# Design review: a nanobody against a Bacillales flavodoxin-like protein

The target was a flavodoxin-like fold domain-containing protein from Bacillales, possibly just one domain of it: MKVLTVVSHPRRESLTFAIAERFIQGLKDAGHEVEIADLYGEEFNPLLYEQDEPDWDNPNKTYSPRVHAEMERLKRNDGLAFIFPLWWYSLPAMVKGYIDRVWNYGFAYGGTRLPHKKVLWIPLVGETEESLKKRNFVTMISHYLNAGLAGYTGIPQSEVAFLYNTLAEDIENEEEVKKHYESLFHRAYELGNTYSHSLTKK

The starting binder was a 114-residue nanobody (VHH): QVQLVESGGGLVQVGGSLRLSCVVSGSLFSIGSVGWYRQAPGKRREMVADILSAGTKYYAGSVKGRFTISRDNAKKTSYLQMNNVKPEDTGVYYCRLALASSYWGQGTQVTVSS

Modelled complex:
Amino acid sequence: MKVLTVVSHPRRESLTFAIAERFIQGLKDAGHEVEIADLYGEEFNPLLYEQDEPDWDNPNKTYSPRVHAEMERLKRNDGLAFIFPLWWYSLPAMVKGYIDRVWNYGFAYGGTRLPHKKVLWIPLVGETEESLKKRNFVTMISHYLNAGLAGYTGIPQSEVAFLYNTLAEDIENEEEVKKHYESLFHRAYELGNTYSHSLTKK
Amino acid sequence: QVQLVESGGGLVQVGGSLRLSCVVSGSLFSIGSVGWYRQAPGKRREMVADILSAGTKYYAGSVKGRFTISRDNAKKTSYLQMNNVKPEDTGVYYCRLALASSYWGQGTQVTVSS
């Protein structure tokens, strides 16, 4: 498949990009083609201005040139992946703004739907799995991404793969810290390598 | 403890070459990403080049095509090969190892003279 991998972090040397490296290698090793959207590096503006507001009377409204360029990038790919830090139990402003502006009326909804067969959400979570499960956050975030975003736009397969404890806070031994990060990298690789394995191809 | 030591700085003529090294102590080098930064007198520290833990490289526009970043995990060392240097390359060069947090070296001075 052709997979668009959207990566969002202000620093290219971040753990987010290190995870993306392994995920992308996994995709390539499974025979997928990969296109990378580095939202910060490409200076995407997350603010929605009036030019990009939907016109409910005009599903063919011309949006800003950058929005149309991103719509074309989405259309030329068969699957999606989003890799980002989980900030405030949600999508970071950059990723949310990308969705606000680009997943727009007449393209992603409003008599139309996104053409992608799958979206994979890979949030990097500073806290442990136990901590995030507290107050039901794993379920809440997964439902929002899968039902709220993927479901509403017609993507038939949506999965959230949390990468936990990216801060390694409860790990004091340096060798155990190394093994922890190596395990996160291995999981990222496997998510890429198995991208199409667990899903009904359409 | 993670400690970073830069070396290889010094005086170099315009158009010349210089190779900087950053040696990292401890076991975390292989999983971290390395950045090289520089700071000229009176200016902010700026990114020069990054090499991610799996080898992906990025360069600032001002050095692309002239500088090459590399890493050797066995030696726990990152290298910055500086070719065709210009006066604006003068400054203190720092390396950074990035994971969830960052570790910085003390810096090495590079002076480009005509």
């Amino acid at each position: 498949m052709k997979v668009l991998t959207v990566v969002s972090h202000p620093r290219r040397e971040s753990l987010t990009f290190a995870i993306a490296e392994r995920f992308i290698q996994g995709l390539k090793d499974a025979g997928h083609e990969v296109e990378i959207a580095d939202l910060y590096g490409e200076e995407f503006n997350p603010l929605l201005y009036e030019q990009d507001e939907p016109d409910w009377d005009n599903p063919n409204k011309t949006y800003s040139p950058r929005v149309h360029a991103e719509m074309e990038r989405l259309k030329r790919n068969d699957g999606l992946a989003f890799i980002f830090p989980l900030w405030w139990y949600s999508l970071p402003a950059m990723v949310k703004g990308y969705i606000d502006r680009v997943w727009n009326y007449g393209f992603a909804y409003g008599g139309t739907r996104l053409p992608h067969k799958k979206v994979l959400w890979i949030p990097l979570v500073g806290e442990t799995e136990e901590s995030l499960k507290k107050r039901n956050f794993v379920t809440m975030i997964s439902h929002y991404l899968n039902a709220g975003l993927a479901g509403y736009t017609g993507i038939p397969q949506s999965e959230v793969a949390f990468l936990y404890n990216t801060l390694a806070e409860d790990i004091e031994n340096e060798e155990e810290v190394k093994k922890h990060y190596e395990s996160l990298f291995h999981r990222a690789y496997e998510l890429g390598n198995t991208y199409s394995h667990s899903l009904t191809k359409k | 403890q993670v400690q970073l030591v830069e070396s290889g700085g010094g005086l170099v003529q315009v158009g010349g070459s210089l190779r900087l090294s950053c040696v990292v102590s401890g076991s975390l080098f292989s999983i971290g990403s390395v950045g090289w930064y520089r700071q000229a007198p009176g200016k902010r520290r700026e990114m020069v080049a990054d090499i991610l833990s799996a080898g992906t490289k990025y360069y600032a526009g001002s050095v692309k095509g002239r500088f090459t970043i590399s890493r050797d995990n066995a030696k726990k060392t990152s290298y910055l090969q500086m070719n065709n240097v210009k006066p604006e390359d003068t400054g203190v060069y720092y390396c950074r190892l990035a994971l969830a947090s960052s570790y910085w070296g003390q810096g090495t001075q590079v002076t480009v003279s005509s």

The site combined two helical stretches of the target, one bearing Phe17, Glu21 and Arg22 and the other running from Glu174 to Phe185, with loops bearing Arg11, Arg12, Glu13 and Leu167. The binder's CDR1 lay mainly along the second stretch, CDR2 met the first, and CDR3 reached the loops. Numbering is sequential along each chain, not by an antibody scheme.

All structures and binding changes here were predicted by computation, not observed in experiments. Each round applied one or two swaps to the reference, meaning the best binder up to that point.

## The CDR loops along the target's helices

Round 1 made the swap Ser30Asn in CDR1, where the serine only grazed target Lys178. Set against the reference, the variant was indistinguishable in predicted binding and was not kept. The asparagine found no lasting contact, suggesting a peripheral position. Binder Ser27 lost its side-chain hydrogen bond to target Glu174 at no evident net cost.

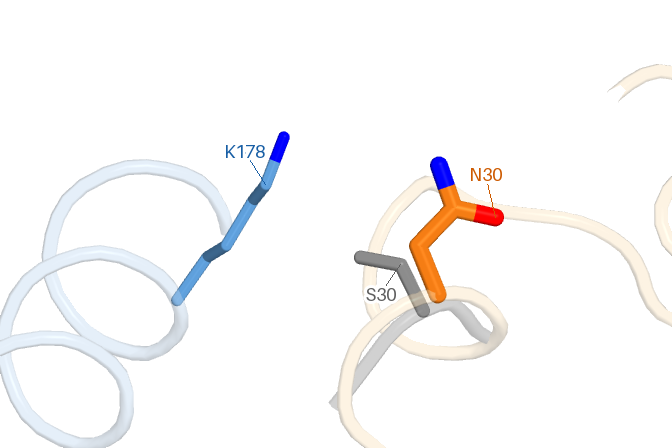
Ser30Asn is shown near target Lys178, with the old side chain gray, the new one orange and target residues blue. Each close-up shows one of several predicted models, with close polar atoms joined by dashes; the text goes by what most predictions agree on, which may be fewer bonds.

Round 2 tried Leu52Val in CDR2, where the leucine rested against target Glu13, Phe17 and Glu21. Per the model, this probably did not alter affinity, and leucine stayed. Valine gave up those contacts and leaned on target Arg12, while binder Gly55 lost its backbone hydrogen bond to target Glu21. A shorter hydrophobic side chain apparently served about as well.

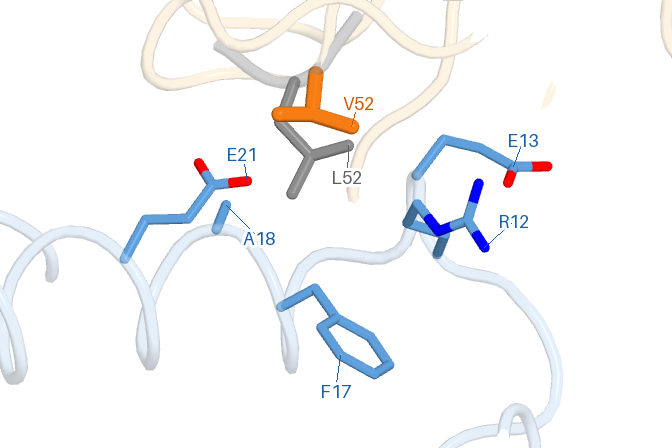
Leu52Val is shown with target Arg12, Glu13, Phe17, Ala18 and Glu21.

Round 3 introduced Ala54Leu, also in CDR2. The alanine touched target Glu21 and hydrogen-bonded to it through the backbone. The predicted result was an improvement in binding, and this variant became the reference. Leucine kept both interactions and also reached target Arg22. Glutamate and arginine have nonpolar stems beneath their charged tips, and covering more of that surface probably accounted for the gain.

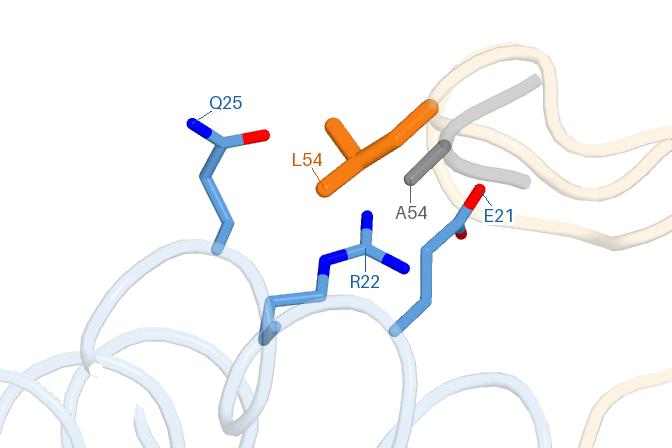
Ala54Leu is shown with target Glu21, Arg22 and Gln25.

Round 4 tested Leu99Trp in CDR3, where the leucine lay against target Tyr181. The variant was expected to roughly equal the reference in binding and was set aside. Tryptophan contacted target Leu15 and Tyr181, hydrogen-bonded to Tyr181, and made backbone hydrogen bonds to Arg11 and Leu15. Binder Ile31, Asp50 and Arg96 lost some packing, which may have offset these additions.

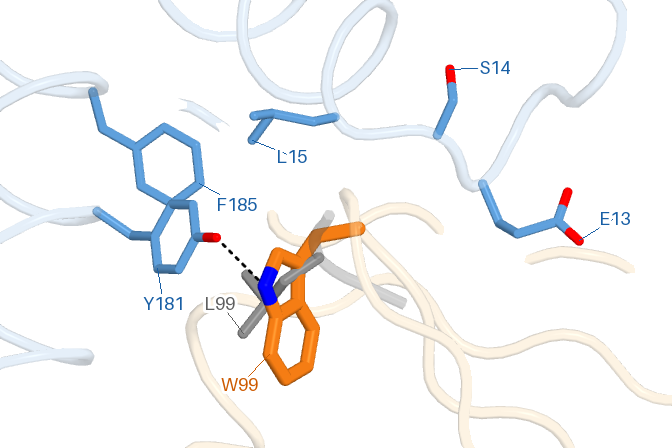
Leu99Trp is shown with target Glu13, Ser14, Leu15, Tyr181 and Phe185.

## CDR1 and the helix around target Glu174

Round 5 paired Gly26Tyr with Ser27Asp. The glycine brushed target Glu174, while the serine hydrogen-bonded to Glu174 through both backbone and side chain and, in this reference, to Glu175. The pair yielded a binder predicted to grip far less firmly, and it was dropped. Tyrosine settled against Glu174, but aspartate lost the serine's bonds and brought a negative charge close to that same glutamate. Repulsion was a plausible cause, although replacing a flexible glycine could also have mattered.

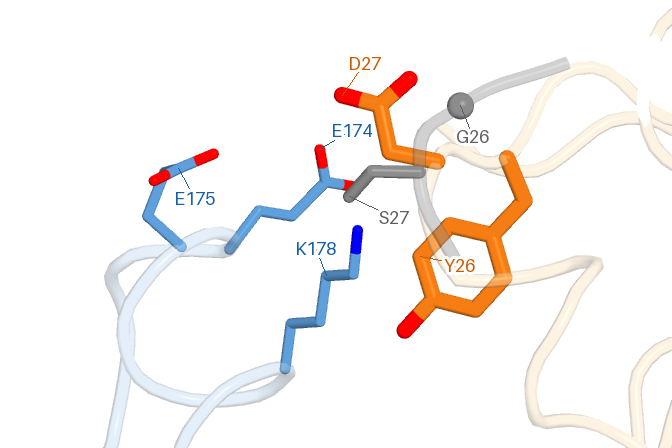
Gly26Tyr and Ser27Asp are shown with target Glu174, Glu175 and Lys178.

Round 6 combined Leu28Ile in CDR1 with Ala100Pro in CDR3. The leucine sat against target Glu174 and Lys178, and the alanine against target Leu167. Following these swaps, modelled binding was sharply reduced, and neither was kept. Isoleucine made only glancing contact with the leucine's partners, while proline touched Leu167 and target Tyr181. Either branching near the CDR1 backbone or a stiffer CDR3 could have been responsible.

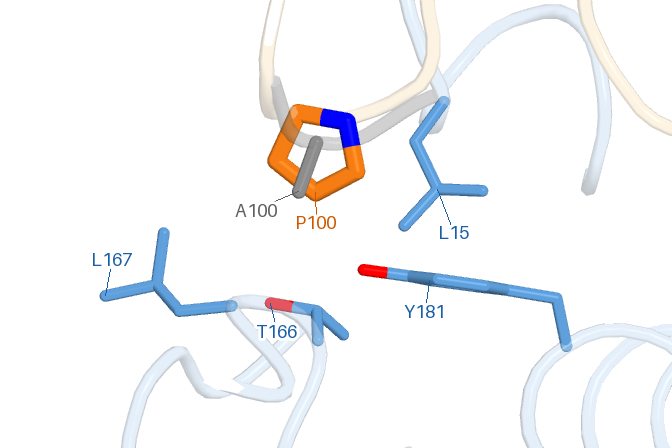
Ala100Pro is shown with target Leu15, Thr166, Leu167 and Tyr181.

Round 7 made Ser27Trp alone, replacing the serine that bonded to target Glu174 and Glu175. Against the reference, its predicted binding proved far inferior, so serine remained. Tryptophan spread over target Glu174, Val177 and Lys178, but the position's hydrogen bonds vanished and binder Leu28 lost its hold on Glu174 and Lys178. The large ring seemed to displace a neighbor as well as remove a polar anchor.

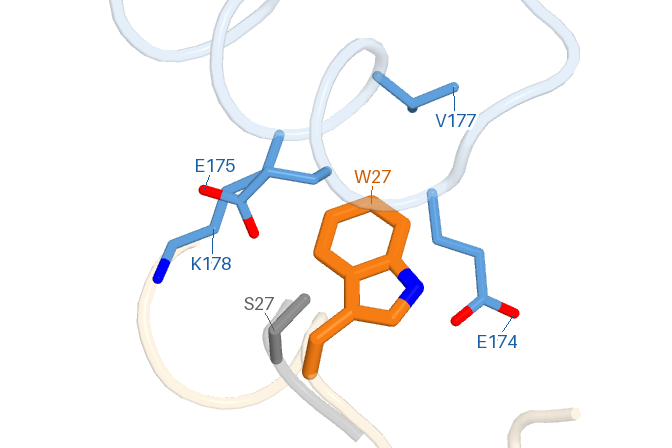
Ser27Trp is shown with target Glu174, Glu175, Val177 and Lys178.

## The target's Arg11–Glu13 loop and its surroundings

Round 8 brought Ala98Ser and Ser101Arg into CDR3. The alanine touched target Glu13, and the serine had no consistent partner. According to the model, the pair probably boosted affinity, and both joined Ala54Leu in the new reference. Ser98 retained the Glu13 contact and added a hydrogen bond to target Arg11, while Arg101 skimmed target Leu167 and Glu169. The small hydroxyl suited this charged loop, and arginine may have felt some attraction to Glu169, but their contributions were not separated.

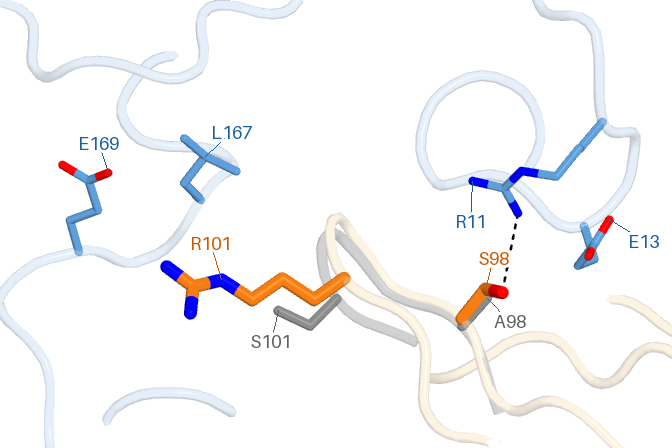
Ala98Ser and Ser101Arg are shown with target Arg11, Glu13, Leu167 and Glu169.

Round 9 tried Val34Lys at the end of CDR1, where the valine had only marginal contact with target Glu13. Taking on this swap meant a large predicted loss of binding, and it was discarded. Lysine made no stable contact with the target, so the interface offered little explanation. This position usually faces a nanobody's core, where a charge could have disturbed the support for the loops.

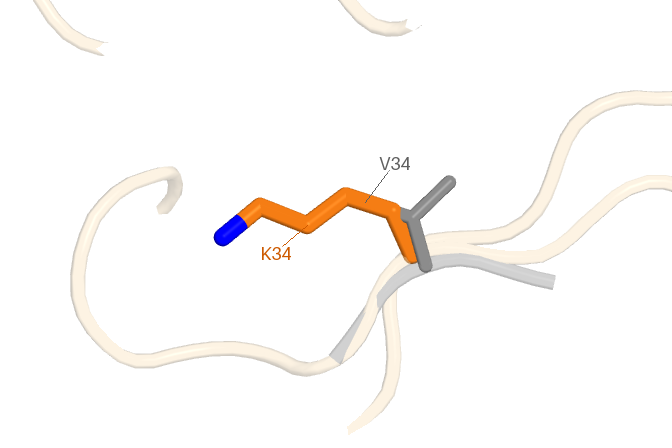
Val34Lys is shown with no target residue near enough to draw.

Round 10 put Ser30Asp and Ser33Asp into CDR1. Ser30 grazed target Lys178, and Ser33 rested against target Glu13. The variant was expected to fall well short of the reference and was not adopted. Asp30 formed a salt bridge with Lys178, while Asp33 remained against Glu13 and came near target Glu21. Placing an acid between two glutamates probably outweighed the salt bridge, though neither swap was tested alone.

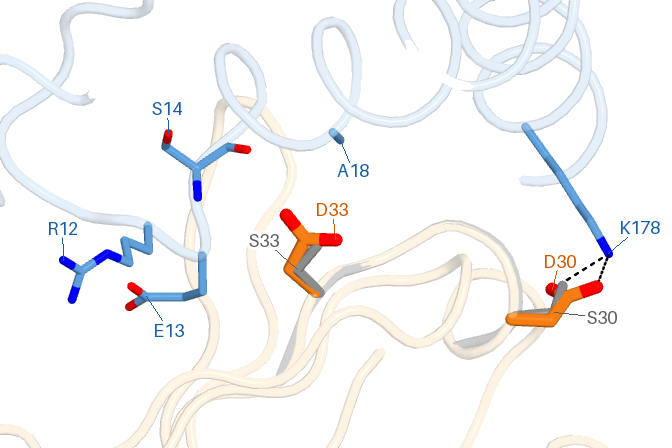
Ser30Asp and Ser33Asp are shown with target Arg12, Glu13, Ser14, Ala18 and Lys178.

Round 11 tested Ser53Arg in CDR2, where the serine hydrogen-bonded to target Arg22. This gave a binder modelled to hold the target less firmly, and the reference stood. The new arginine reached target Phe185, but it lost the hydrogen bond and set its positive charge beside Arg22. Trading a polar partner for a repelling one was the likely cost.

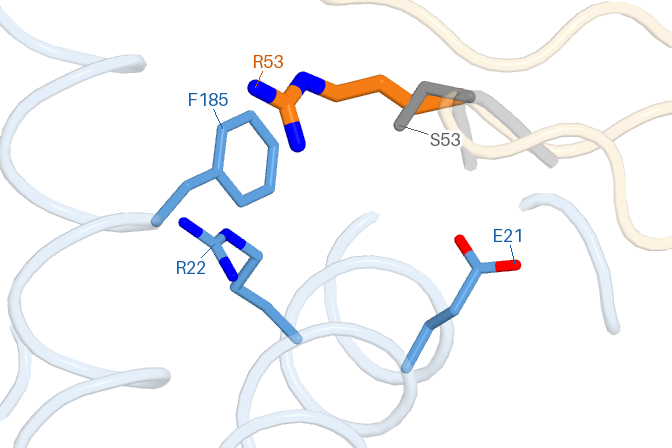
Ser53Arg is shown with target Glu21, Arg22 and Phe185.

Round 12 joined Val34Glu with Ser98Asp. The valine lay just within reach of target Glu13, while the serine touched Glu13 and bonded to target Arg11. After these swaps, computed binding was greatly reduced, and both were abandoned. Glu34 found no firm target partner. Asp98 made a salt bridge with Arg11 but also sat close to the like-charged Glu13. That repulsion, another charge at the probably inward-facing position 34, or both could have explained the loss.

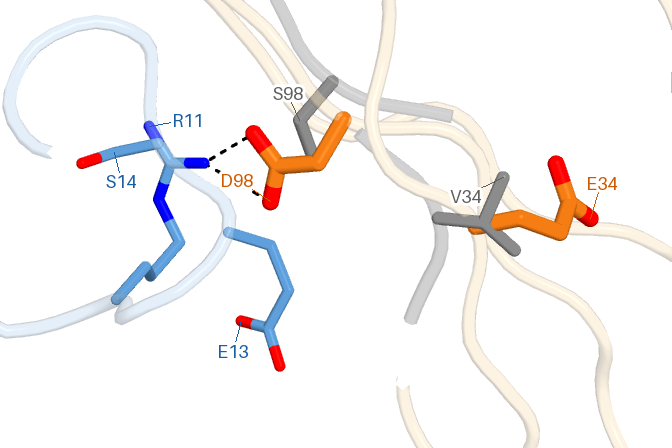
Val34Glu and Ser98Asp are shown with target Arg11, Glu13 and Ser14.

## Contacts around target Glu21, Lys178, Tyr181 and Glu13

Round 13 made Gly55Leu in CDR2, where the glycine backbone hydrogen-bonded to target Glu21. Compared with the reference, predicted binding was essentially the same, and glycine was retained. Leucine lost the bond and only brushed Glu21. As in round 2, this particular bond appeared dispensable, perhaps because binder Leu54 and Thr56 also held that glutamate.

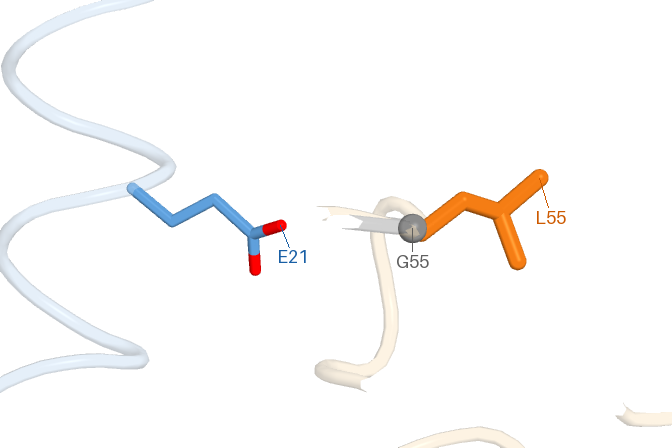
Gly55Leu is shown beside target Glu21.

Round 14 tried Ser30Arg, replacing the serine at the fringe of target Lys178. The model indicated that affinity was probably unchanged, and the swap was not carried forward. Arginine had no persistent target contact, although binder Ile31 picked up one with target Glu182. Like the asparagine before it, the side chain probably remained in solvent.

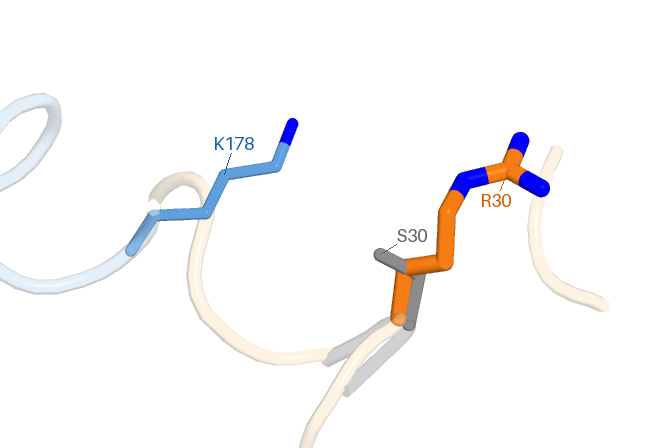
Ser30Arg is shown near target Lys178.

Round 15 coupled Leu99Phe with Ala100Leu in CDR3, where the original residues met target Tyr181 and Leu167, respectively. The computed result was a steep loss of binding, and the pair was left behind. Phe99 stayed on Tyr181, and Leu100 contacted target Leu15, Leu167 and Tyr181. However, binder Tyr37 lost its hydrogen bond to target Glu13. The added bulk may have shifted the binder's seating. Tolerance of tryptophan at 99 cast some suspicion on Leu100, without isolating it.

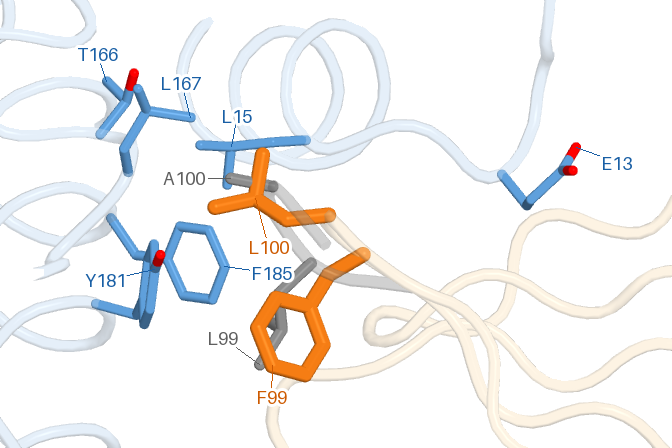
Leu99Phe and Ala100Leu are shown with target Glu13, Leu15, Thr166, Leu167, Tyr181 and Phe185.

Round 16 introduced Arg96Trp in CDR3. The arginine formed a salt bridge with target Glu13 and lay against target Arg11 despite their shared charge. The variant was predicted to trail the reference by a wide margin, so arginine stayed. Tryptophan touched Glu13 but could not pair with its charge. That salt bridge was probably especially valuable because binder Asp50 sat near the same glutamate, and new backbone bonds nearby evidently did not compensate.

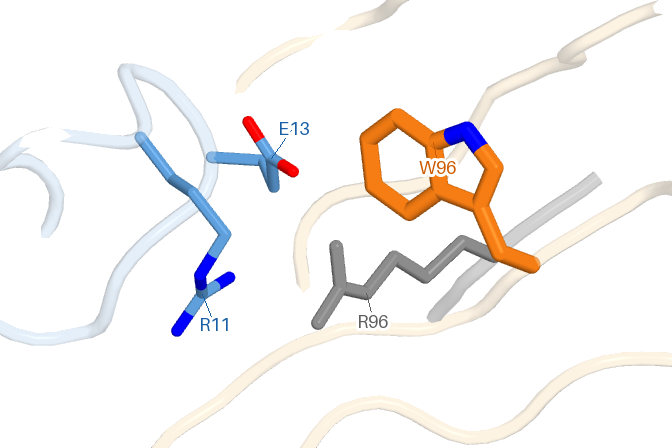
Arg96Trp is shown with target Arg11 and Glu13.

Round 17 tested Leu52Gly, removing the side chain that lay against target Phe17 and Glu21. The resulting binder was predicted to grip less firmly and was not kept. Glycine made no lasting contact, and binder Leu54 and Thr56 lost their backbone hydrogen bonds to Glu21. Since valine had been tolerated, the position seemed to need some bulk to steady CDR2, though not necessarily leucine.

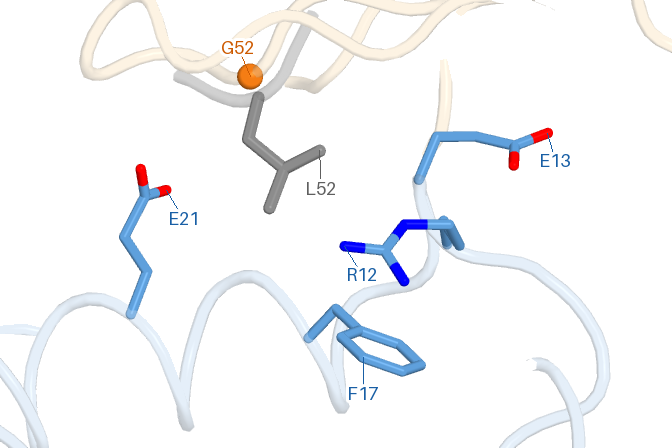
Leu52Gly is shown with target Arg12, Glu13, Phe17 and Glu21.

## The resulting interface

The best design carried Ala54Leu, Ala98Ser and Ser101Arg. It was predicted to bind far better than the starting nanobody, with a confidently modelled interface.

Its sequence was: QVQLVESGGGLVQVGGSLRLSCVVSGSLFSIGSVGWYRQAPGKRREMVADILSLGTKYYAGSVKGRFTISRDNAKKTSYLQMNNVKPEDTGVYYCRLSLARSYWGQGTQVTVSS

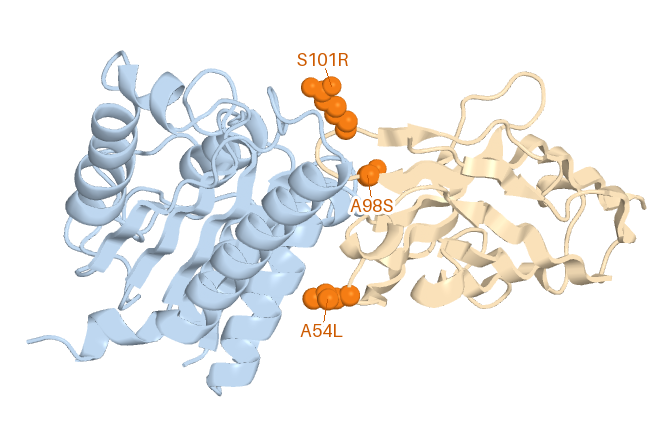
The final complex is shown with the target pale blue, the binder pale orange and the side chains that differ from the start as orange spheres.

At the target's Arg11–Glu13 loop, the predictions favored a positive partner for Glu13, supplied by binder Arg96 alongside a hydrogen bond from framework Tyr37. Small, neutral serines at binder positions 33 and 98 fitted there, with Ser98 favored in combination with Arg101.

At target Glu21 and Arg22, they favored hydrophobic bulk at binder position 52, leucine over alanine at 54, and a neutral hydrogen-bonding residue at 53, with Thr56 also bonding to Glu21. Along the target's Glu174 helix, they favored a small polar residue at binder position 27, with Leu28, Ile31 and Leu99 supplying nonpolar contact. Binder positions 30, 55 and 99 accepted some single swaps without predicted gain.

The predictions argued against a charge at binder position 34, tryptophan at 27 or 96, glycine at 52 and arginine at 53. More tentatively, because the evidence came from paired swaps, they disfavored acids at 27, 33 and 98 and residues larger than alanine at 100. Overall, they favored modest additions that preserved the existing polar anchors and kept new charges away from like charges on the target.